Nanobody swaps against ribosomal protein uS17

The starting nanobody covered a surface made mostly of β-strands, where valines, threonines and alanines formed a low-relief patch with a few charged side chains around it. That surface belonged to small ribosomal subunit protein uS17 from unclassified Candidatus Saccharibacteria. All structures and binding outcomes here came from computation, and none from measurement.

Target sequence: MARTMTGVVSSARGNKTIVVTVATRKTHPLYKKQYTFSKKFMAHDESNEANQGDTVVIAETRPLSARKRFILRDIVERAGVEHKGAADEAILEKPAESEESAE

Starting nanobody: QVQLVESGGGLVQPGGSLRLSCAASRSLDDMMYVGWYRQAPGKERESVASHIIGEPPNYADSVKGRFTISRDNAKNTVYLQMNSLKPEDTAVYYCTTLEIGRRRNSWGQGTQVTVSS

Backbone model:
Amino acid sequence: MARTMTGVVSSARGNKTIVVTVATRKTHPLYKKQYTFSKKFMAHDESNEANQGDTVVIAETRPLSARKRFILRDIVERAGVEHKGAADEAILEKPAESEESAE
Amino acid sequence: QVQLVESGGGLVQPGGSLRLSCAASRSLDDMMYVGWYRQAPGKERESVASHIIGEPPNYADSVKGRFTISRDNAKNTVYLQMNSLKPEDTAVYYCTTLEIGRRRNSWGQGTQVTVSS
């Protein structure tokens, strides 16, 4: 069965590509102390539907590129807000009226 | 599943400050994600501040420079320091976490913040 992991989207700036941070607890075999290990995975998001901060499930798949071996399987929890930054939908996408980053 | 209890809300004048607390029933070392969300009457819930393990904190543009998320692992408590409060910050504030190995977030009950003269 395909390996799945749950993580949080740390970047969604790429087209159809997200970066997901996945954390696990590990125990050092010699020192017996627990520590947290995190790693970032690139996953394919065909519809560009995941946003930074979303809790997602990604699944292992055949390599889609050199570094992209996972696909977005489910968005379990959204951040709850559609705009991902100040005025990113109105000012910067359409009619910035010659004052793009200033506003 | 971890239990979260928010506190520290209240009525404050514009320009004032509040610190929200979120007490967790489990160690914060087990949380890969902690966050604060808010919901004003008649509006959708929105992210305010969040912290993914291994990343810097992230903030909504409307609160950058005014709000700071932090934690005290000894007390298993996440904080939201809110400065320069505006009437637009009036909302119920919710704490959320994603425990390592879990697939769903845990949520607190919320604490009311009201900014009014």
């Amino acid at each position: 069965m395909a390996r799945t992991m749950t993580g949080v989207v740390s970047s969604a700036r790429g087209n159809k590509t997200i970066v997901v941070t996945v954390a696990t607890r590990k125990t050092h075999p010699l020192y017996k102390k627990q520590y947290t290990f995190s790693k970032k995975f690139m996953a394919h998001d065909e519809s560009n539907e995941a946003n930074q901060g979303d809790t997602v499930v990604i699944a292992e798949t055949r390599p889609l590129s050199a570094r992209k071996r996972f696909i977005l399987r489910d968005i379990v929890e959204r951040a709850g807000v559609e705009h991902k930054g100040a005025a990113d939908e109105a000012i910067l996408e359409k009619p910035a009226e010659s004052e793009e980053s200033a506003e | 599943q971890v239990q979260l209890v928010e506190s520290g809300g209240g009525l404050v004048q514009p320009g004032g400050s509040l610190r929200l607390s979120c007490a967790a029933s489990r160690s914060l070392d087990d949380m890969m994600y902690v966050g604060w969300y808010r919901q004003a009457p008649g509006k959708e819930r929105e992210s305010v501040a969040s912290h993914i393990i291994g990343e810097p904190p992230n903030y909504a543009d409307s609160v950058k420079g005014r709000f700071t998320i932090s934690r005290d692992n000894a007390k298993n408590t996440v904080y939201l320091q809110m400065n320069s409060l505006k009437p637009e910050d009036t909302a119920v504030y919710y704490c959320t976490t994603l425990e390592i190995g879990r697939r769903r977030n845990s949520w607190g009950q919320g604490t009311q913040v009201t900014v009014s003269s």

Residues are numbered sequentially along each chain, without an antibody numbering scheme. At the start, the nanobody's CDR1 and CDR2 loops lay over target Val8, Thr21 and their neighbors, and made salt bridges to target Arg25 and Lys40. CDR3 and the framework reached target Thr55 and the stretch from Val76 to Ala79. Each candidate was made from the best design so far and compared with it.

1. The swap D30E lengthened a CDR1 aspartate that formed a salt bridge with target Arg25. Predicted binding was about the same, and Asp30 stayed. Glu30 kept the charge but found no steady partner, which suggested that this salt bridge contributed little.

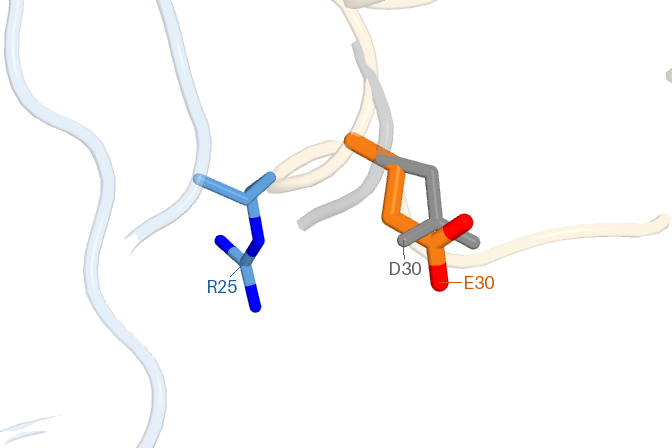
D30E beside target Arg25, with the old side chain in gray, the new one in orange and target residues in blue. Each close-up shows one of several predicted models, with close polar atoms joined by dashes; the text follows the consensus of the predictions, so the two can differ.

2. In CDR3, L98M replaced a leucine that rested against target Thr55. The candidate was predicted to bind more weakly and was dropped. It could not be placed on the target with confidence, so its contacts were unknown. Branched leucine may have suited the space better than the longer, more flexible methionine.

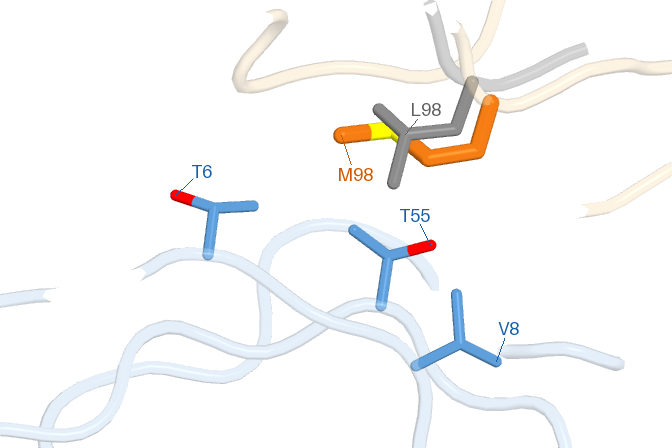
L98M with target Thr6, Val8 and Thr55.

3. R103M removed the charge from a CDR3 residue that lay against target Thr6. The swap was computed to be roughly neutral and was not kept. Met103 leaned on target Val76 instead, and the nanobody shifted, gaining a hydrogen bond from its Glu55 to target Thr21 while losing some packing elsewhere. The arginine's charge appeared dispensable.

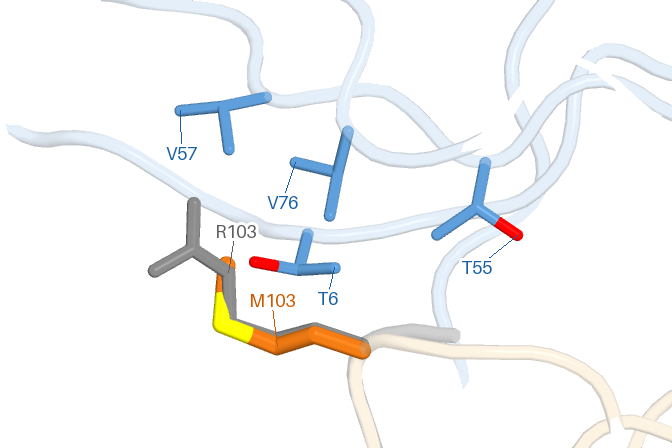
R103M with target Thr6, Thr55, Val57 and Val76, the old binder laid onto the new pose.

4. This candidate combined I52V and R103Y. Ile52 in CDR2 had touched target Val8, Ser10 and Thr21, and Arg103 had touched target Thr6. Together the swaps were expected to hurt, and both were discarded. No reliable pose emerged. Valine may have underfilled the patch, or tyrosine may have been too rigid for its site, but the effects could not be separated.

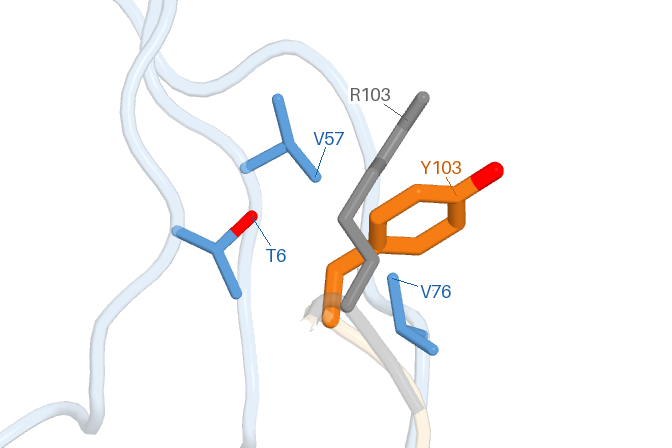
R103Y with target Thr6, Val57 and Val76, the variant laid onto the earlier design's pose.

5. M32W put a large ring in CDR1, where methionine had spread over target Gly7, Val8, Thr21, Val22 and Ala23. The prediction hardly moved, so Met32 remained. Trp32 reached all of these but Val22, while binder Ile52, Ile53 and Leu98 each lost a contact. The patch seemed to accept the bulk at some cost to neighboring packing.

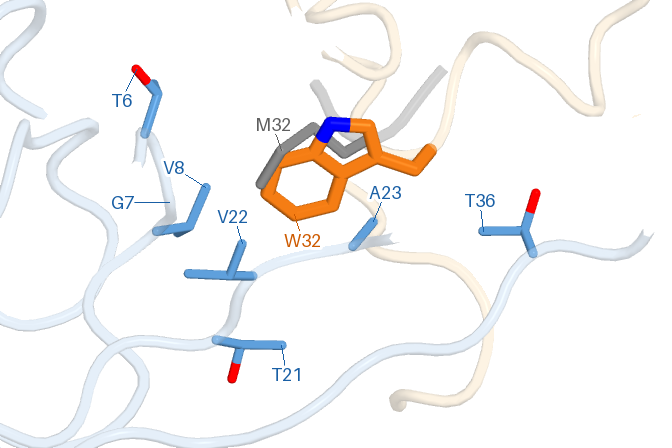
M32W among target Gly7, Val8, Thr21, Val22 and Ala23.

6. With Y33D, a CDR1 tyrosine that sat on target Val8 became a short, acidic residue. The candidate was predicted to bind much more weakly and was rejected. Its placement was uncertain. A plausible reason was that a carboxylate beside valine would give up water without gaining a polar partner.

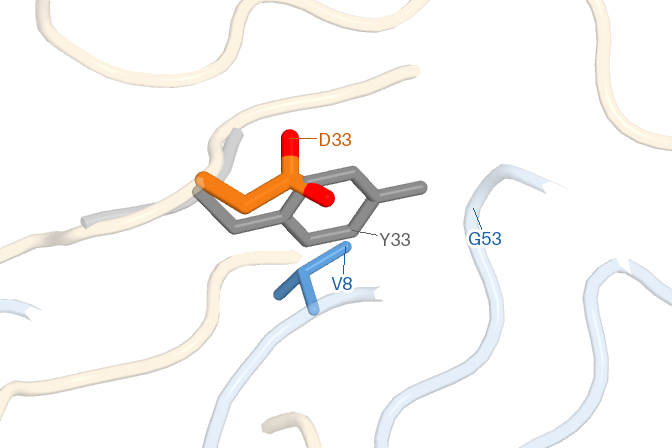
Y33D near target Val8 and Gly53, the variant laid onto the earlier design's pose.

7. D29G and R104S trimmed two side chains. Asp29 in CDR1 had hydrogen-bonded through its backbone to target Arg25, and Arg104 in CDR3 had rested on target Val76. The pair was expected neither to help nor to hurt, and was left behind. Gly29 only grazed target Thr36, and Ser104 only grazed Val76. Neither original side chain looked essential, although opposing effects could have canceled.

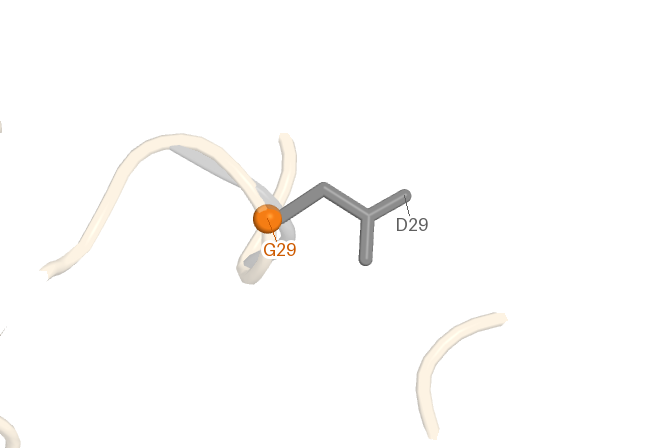
D29G, with the old binder laid onto the new pose and no target residue close enough to be drawn.

8. G54Y added an aromatic ring at a CDR2 glycine that had no steady contact with the target. This was computed to be favorable, and the candidate became the best design so far. Tyr54 packed against target Thr36, probably covering surface that glycine had left open. The pose also shifted: binder Tyr33 reached target Gly53 and binder Glu55 hydrogen-bonded to target Thr21, while binder Arg104 left target Val76. Some of the gain may have come from this repositioning.

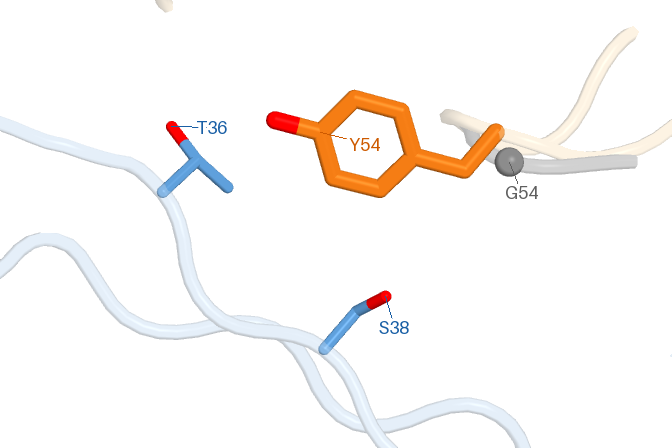
G54Y with target Thr36 and Ser38, the old binder laid onto the new pose.

9. Also in CDR2, S50N exchanged a serine that hydrogen-bonded to target Gln52 for an amide. The candidate was predicted to bind more tightly, and Asn50 was carried forward with Tyr54. The bond to Gln52 persisted, and binder Tyr33 gained one to the backbone of target Gly53. Asparagine's slightly longer reach may have let this polar corner settle into better geometry.

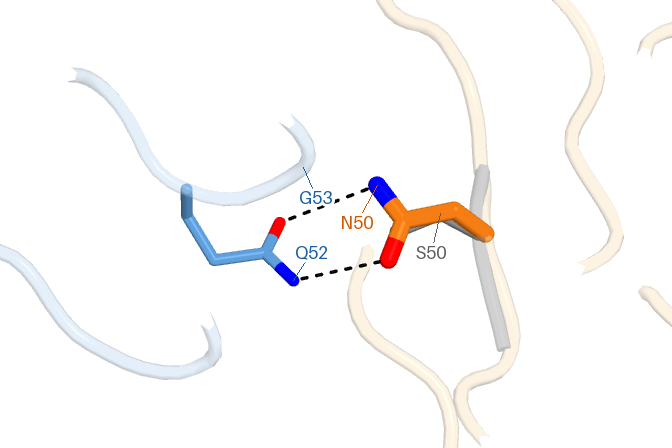
S50N beside target Gln52 and Gly53, the old binder laid onto the new pose.

10. N58Y enlarged a CDR2 residue that lay against target Gln52. Computed binding was essentially unchanged, and the swap was not adopted. Tyr58 kept that contact and also reached target Glu82, packing on it and forming a hydrogen bond. The added contacts did not explain the flat result.

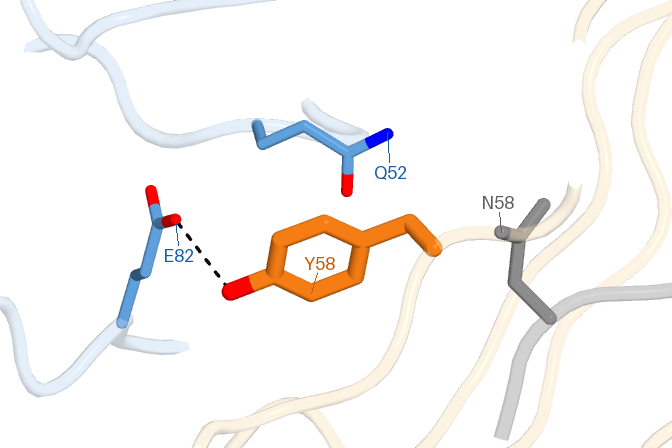
N58Y with target Gln52 and Glu82.

11. N50Y placed a ring where the CDR2 asparagine had hydrogen-bonded to target Gln52. It was expected to hurt, so Asn50 stayed. Tyr50 lay on target Gly53 and made no bond to Gln52. Binder Tyr33 lost its hydrogen bond to the Gly53 backbone and binder Asn58 lost contact with Gln52, suggesting that the ring crowded its neighbors.

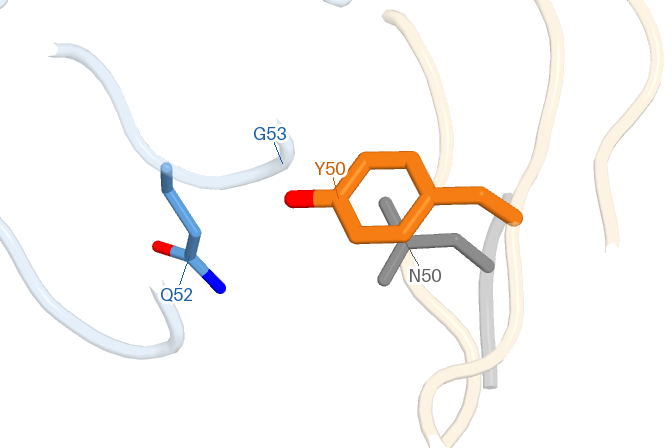
N50Y beside target Gln52 and Gly53.

12. Y33P and I52T altered two residues that shared target Val8. Binder Tyr33 had also packed and hydrogen-bonded at target Gly53, and binder Ile52 had also covered target Ser10 and Thr21. The combination was computed to be strongly unfavorable and was discarded. No dependable pose was found. Proline could have distorted CDR1, and threonine offered less nonpolar surface, so either or both may have been responsible.

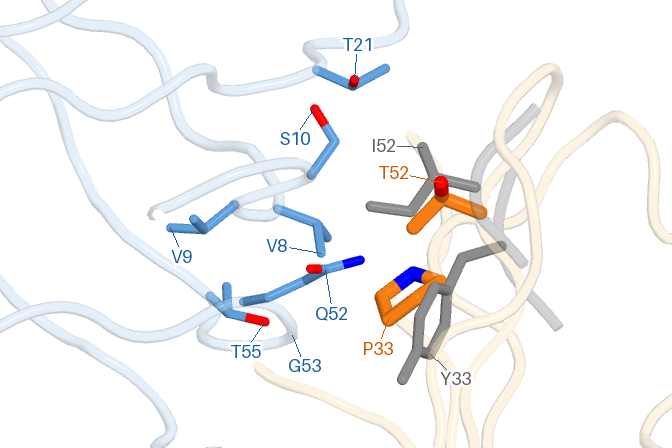
I52T and Y33P with target Val8, Ser10, Thr21 and Gly53.

13. In CDR3, N105D turned an amide into an acid of nearly the same shape. Asn105 had hydrogen-bonded to target Thr55 and lain against target Glu77. Much weaker binding was predicted, and Asn105 was retained. The variant had no trustworthy pose, but the chemistry offered a likely reason: aspartate lacked the amide's hydrogen-bond donor and brought a negative charge next to Glu77.

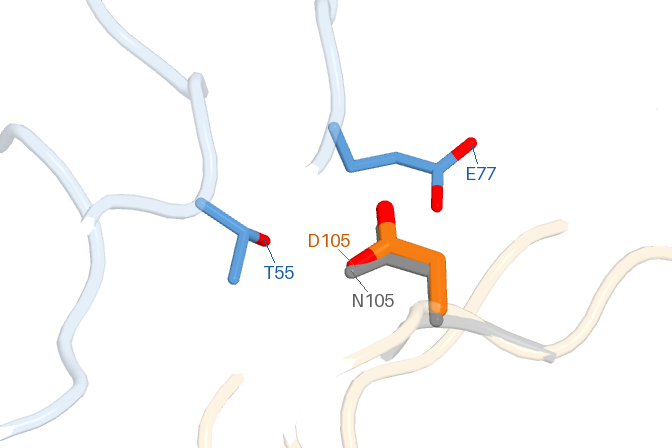
N105D near target Thr55 and Glu77, the variant laid onto the earlier design's pose.

14. N50Y was paired with R103K, replacing the binder's hydrogen-bond partner for target Gln52 and the arginine on target Thr6. This candidate was predicted to bind more weakly and was set aside. Lys103 merely brushed target Thr6, Thr55 and Val76. Tyr50 did hydrogen-bond to Gln52 here, yet binder Tyr33 and Asn58 again lost contacts. Because N50Y alone had been unfavorable, crowding by the ring could have accounted for the result without any cost from lysine.

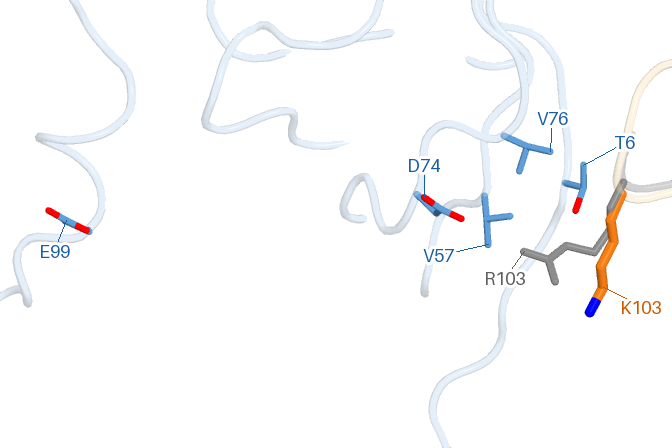
R103K with target Thr6, Val57, Asp74 and Val76.

15. Y33R and N58D introduced opposite charges. Binder Tyr33 had touched target Val8 and Gly53, hydrogen-bonding to the latter's backbone, and binder Asn58 had rested on target Gln52. The pair was computed to be unfavorable and went no further. Arg33 kept the Val8 contact and the backbone bond, and added a bond to target Thr55. However, the pose shifted, Asp58 hardly reached Gln52, and binder Asn50 lost its bond there. That loosening may have outweighed the gains, though neither swap could be singled out.

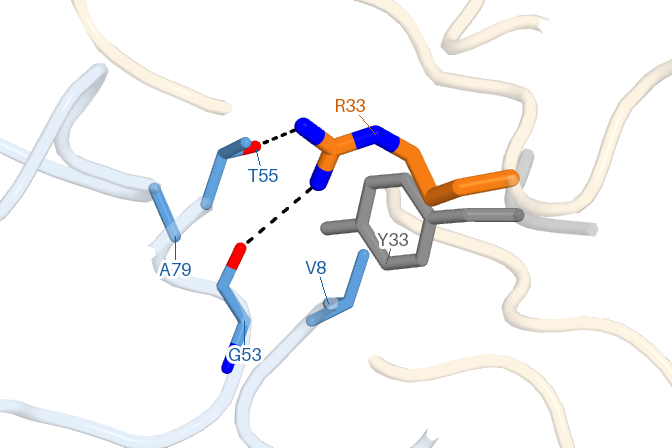
Y33R with target Val8, Gly53, Thr55 and Ala79.

16. N58Y, at the residue lying on target Gln52, was combined with G101D, at a CDR3 glycine with no steady target contact. No clear change in binding was predicted, and neither swap was kept. Tyr58 stayed on Gln52. Asp101 hydrogen-bonded to target Thr24 and the backbone of target Arg25, while binder Ile100 lost contact with target Ala23. The new bonds may only have repaid the lost packing and the cost of stripping water from a carboxylate.

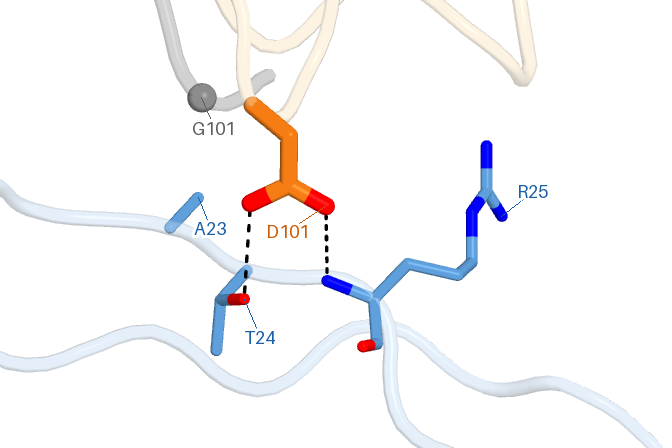
G101D beside target Ala23, Thr24 and Arg25.

17. Y33L and N58Y took a ring out of CDR1 and put one into CDR2. Binder Tyr33 had packed on target Val8 and Gly53 and bonded to the Gly53 backbone, while binder Asn58 had touched target Gln52. Tighter binding was predicted, and both swaps entered the best design so far. Leu33 touched Val8 and Gly53 only lightly, and Tyr58 packed on Gln52 and hydrogen-bonded to target Glu82. Binder Met32 regained target Val22, and framework Ser47 bonded to the backbone of target Val81. Since N58Y alone had been neutral, the difference pointed to Leu33, by itself or in concert with Tyr58. A smaller nonpolar side chain may have let the surrounding residues seat better.

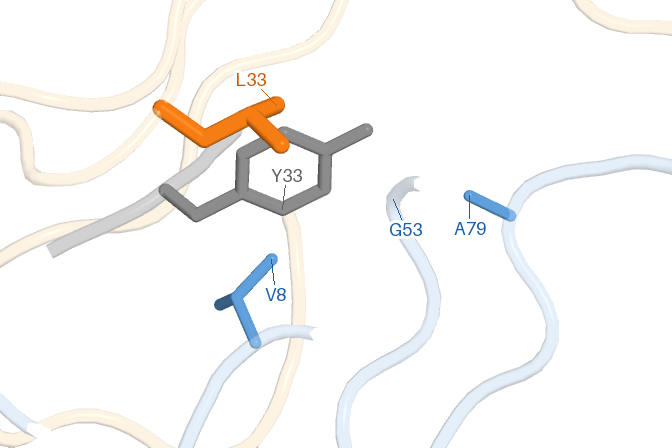
Y33L with target Val8, Gly53 and Ala79.

18. L33H and I53Q made two aliphatic residues polar. Leu33 in CDR1 had skimmed target Val8 and Gly53, and Ile53 in CDR2 had packed on target Thr36. The swaps were expected to hurt badly, and neither was kept. His33 lay on Val8, while Gln53 had little contact with Thr36. The pose shifted, and framework Arg45 and Ser47 lost hydrogen bonds to the backbone of target Arg78, Ala79 and Val81, despite new bonds to target Gly80 and Lys40. Lost nonpolar packing may have unseated the binder, but the two swaps were not tested apart.

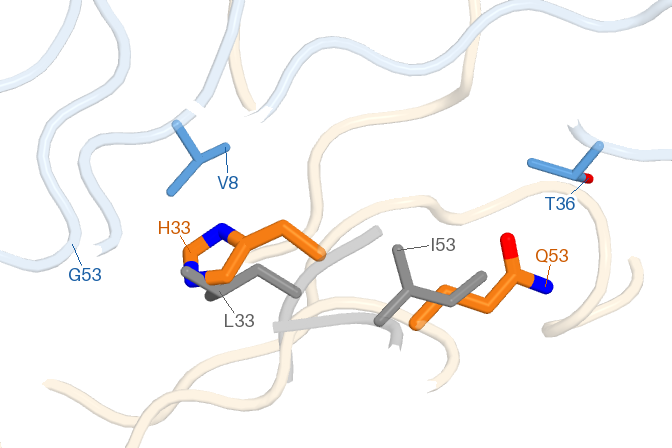
L33H and I53Q with target Val8, Thr36 and Gly53.

The best design overall was candidate 17, carrying Y33L, S50N, G54Y and N58Y. It was predicted to bind much more tightly than the starting nanobody, with moderate confidence in the modelled interface.

Final nanobody: QVQLVESGGGLVQPGGSLRLSCAASRSLDDMMLVGWYRQAPGKERESVANHIIYEPPYYADSVKGRFTISRDNAKNTVYLQMNSLKPEDTAVYYCTTLEIGRRRNSWGQGTQVTVSS

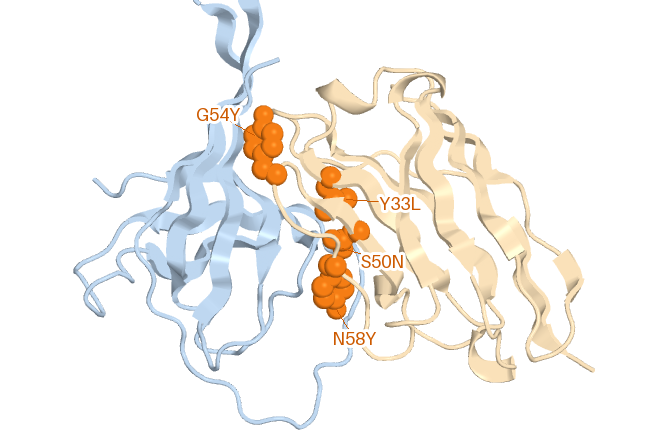
The whole final complex, with the target in pale blue, the binder in pale orange and the side chains that differ from the start as orange spheres.

The predictions favored nonpolar cover over the target's strands: binder Met32 and Ile52 around target Val8 and Thr21, and binder Ile53 and Tyr54 on target Thr36. Leucine was preferred over methionine at binder position 98, and did best at position 33 when paired with Tyr58. Polar sites favored neutral amides, with binder Asn50 at target Gln52 and binder Asn105 beside target Glu77. In the final model, framework residues 44 to 47 also ran along the target loop from Arg78 to His83, largely through backbone hydrogen bonds, though no swap tested them directly.

The predictions argued against an acid at binder position 33 or 105 and a bulky ring at position 50. Shrinking Ile52 or making Ile53 polar also looked risky, although each was tried only alongside another swap. Several changes at binder positions 29, 30, 101, 103 and 104 made little computed difference, and an extra hydrogen bond was not in itself enough to improve predicted binding.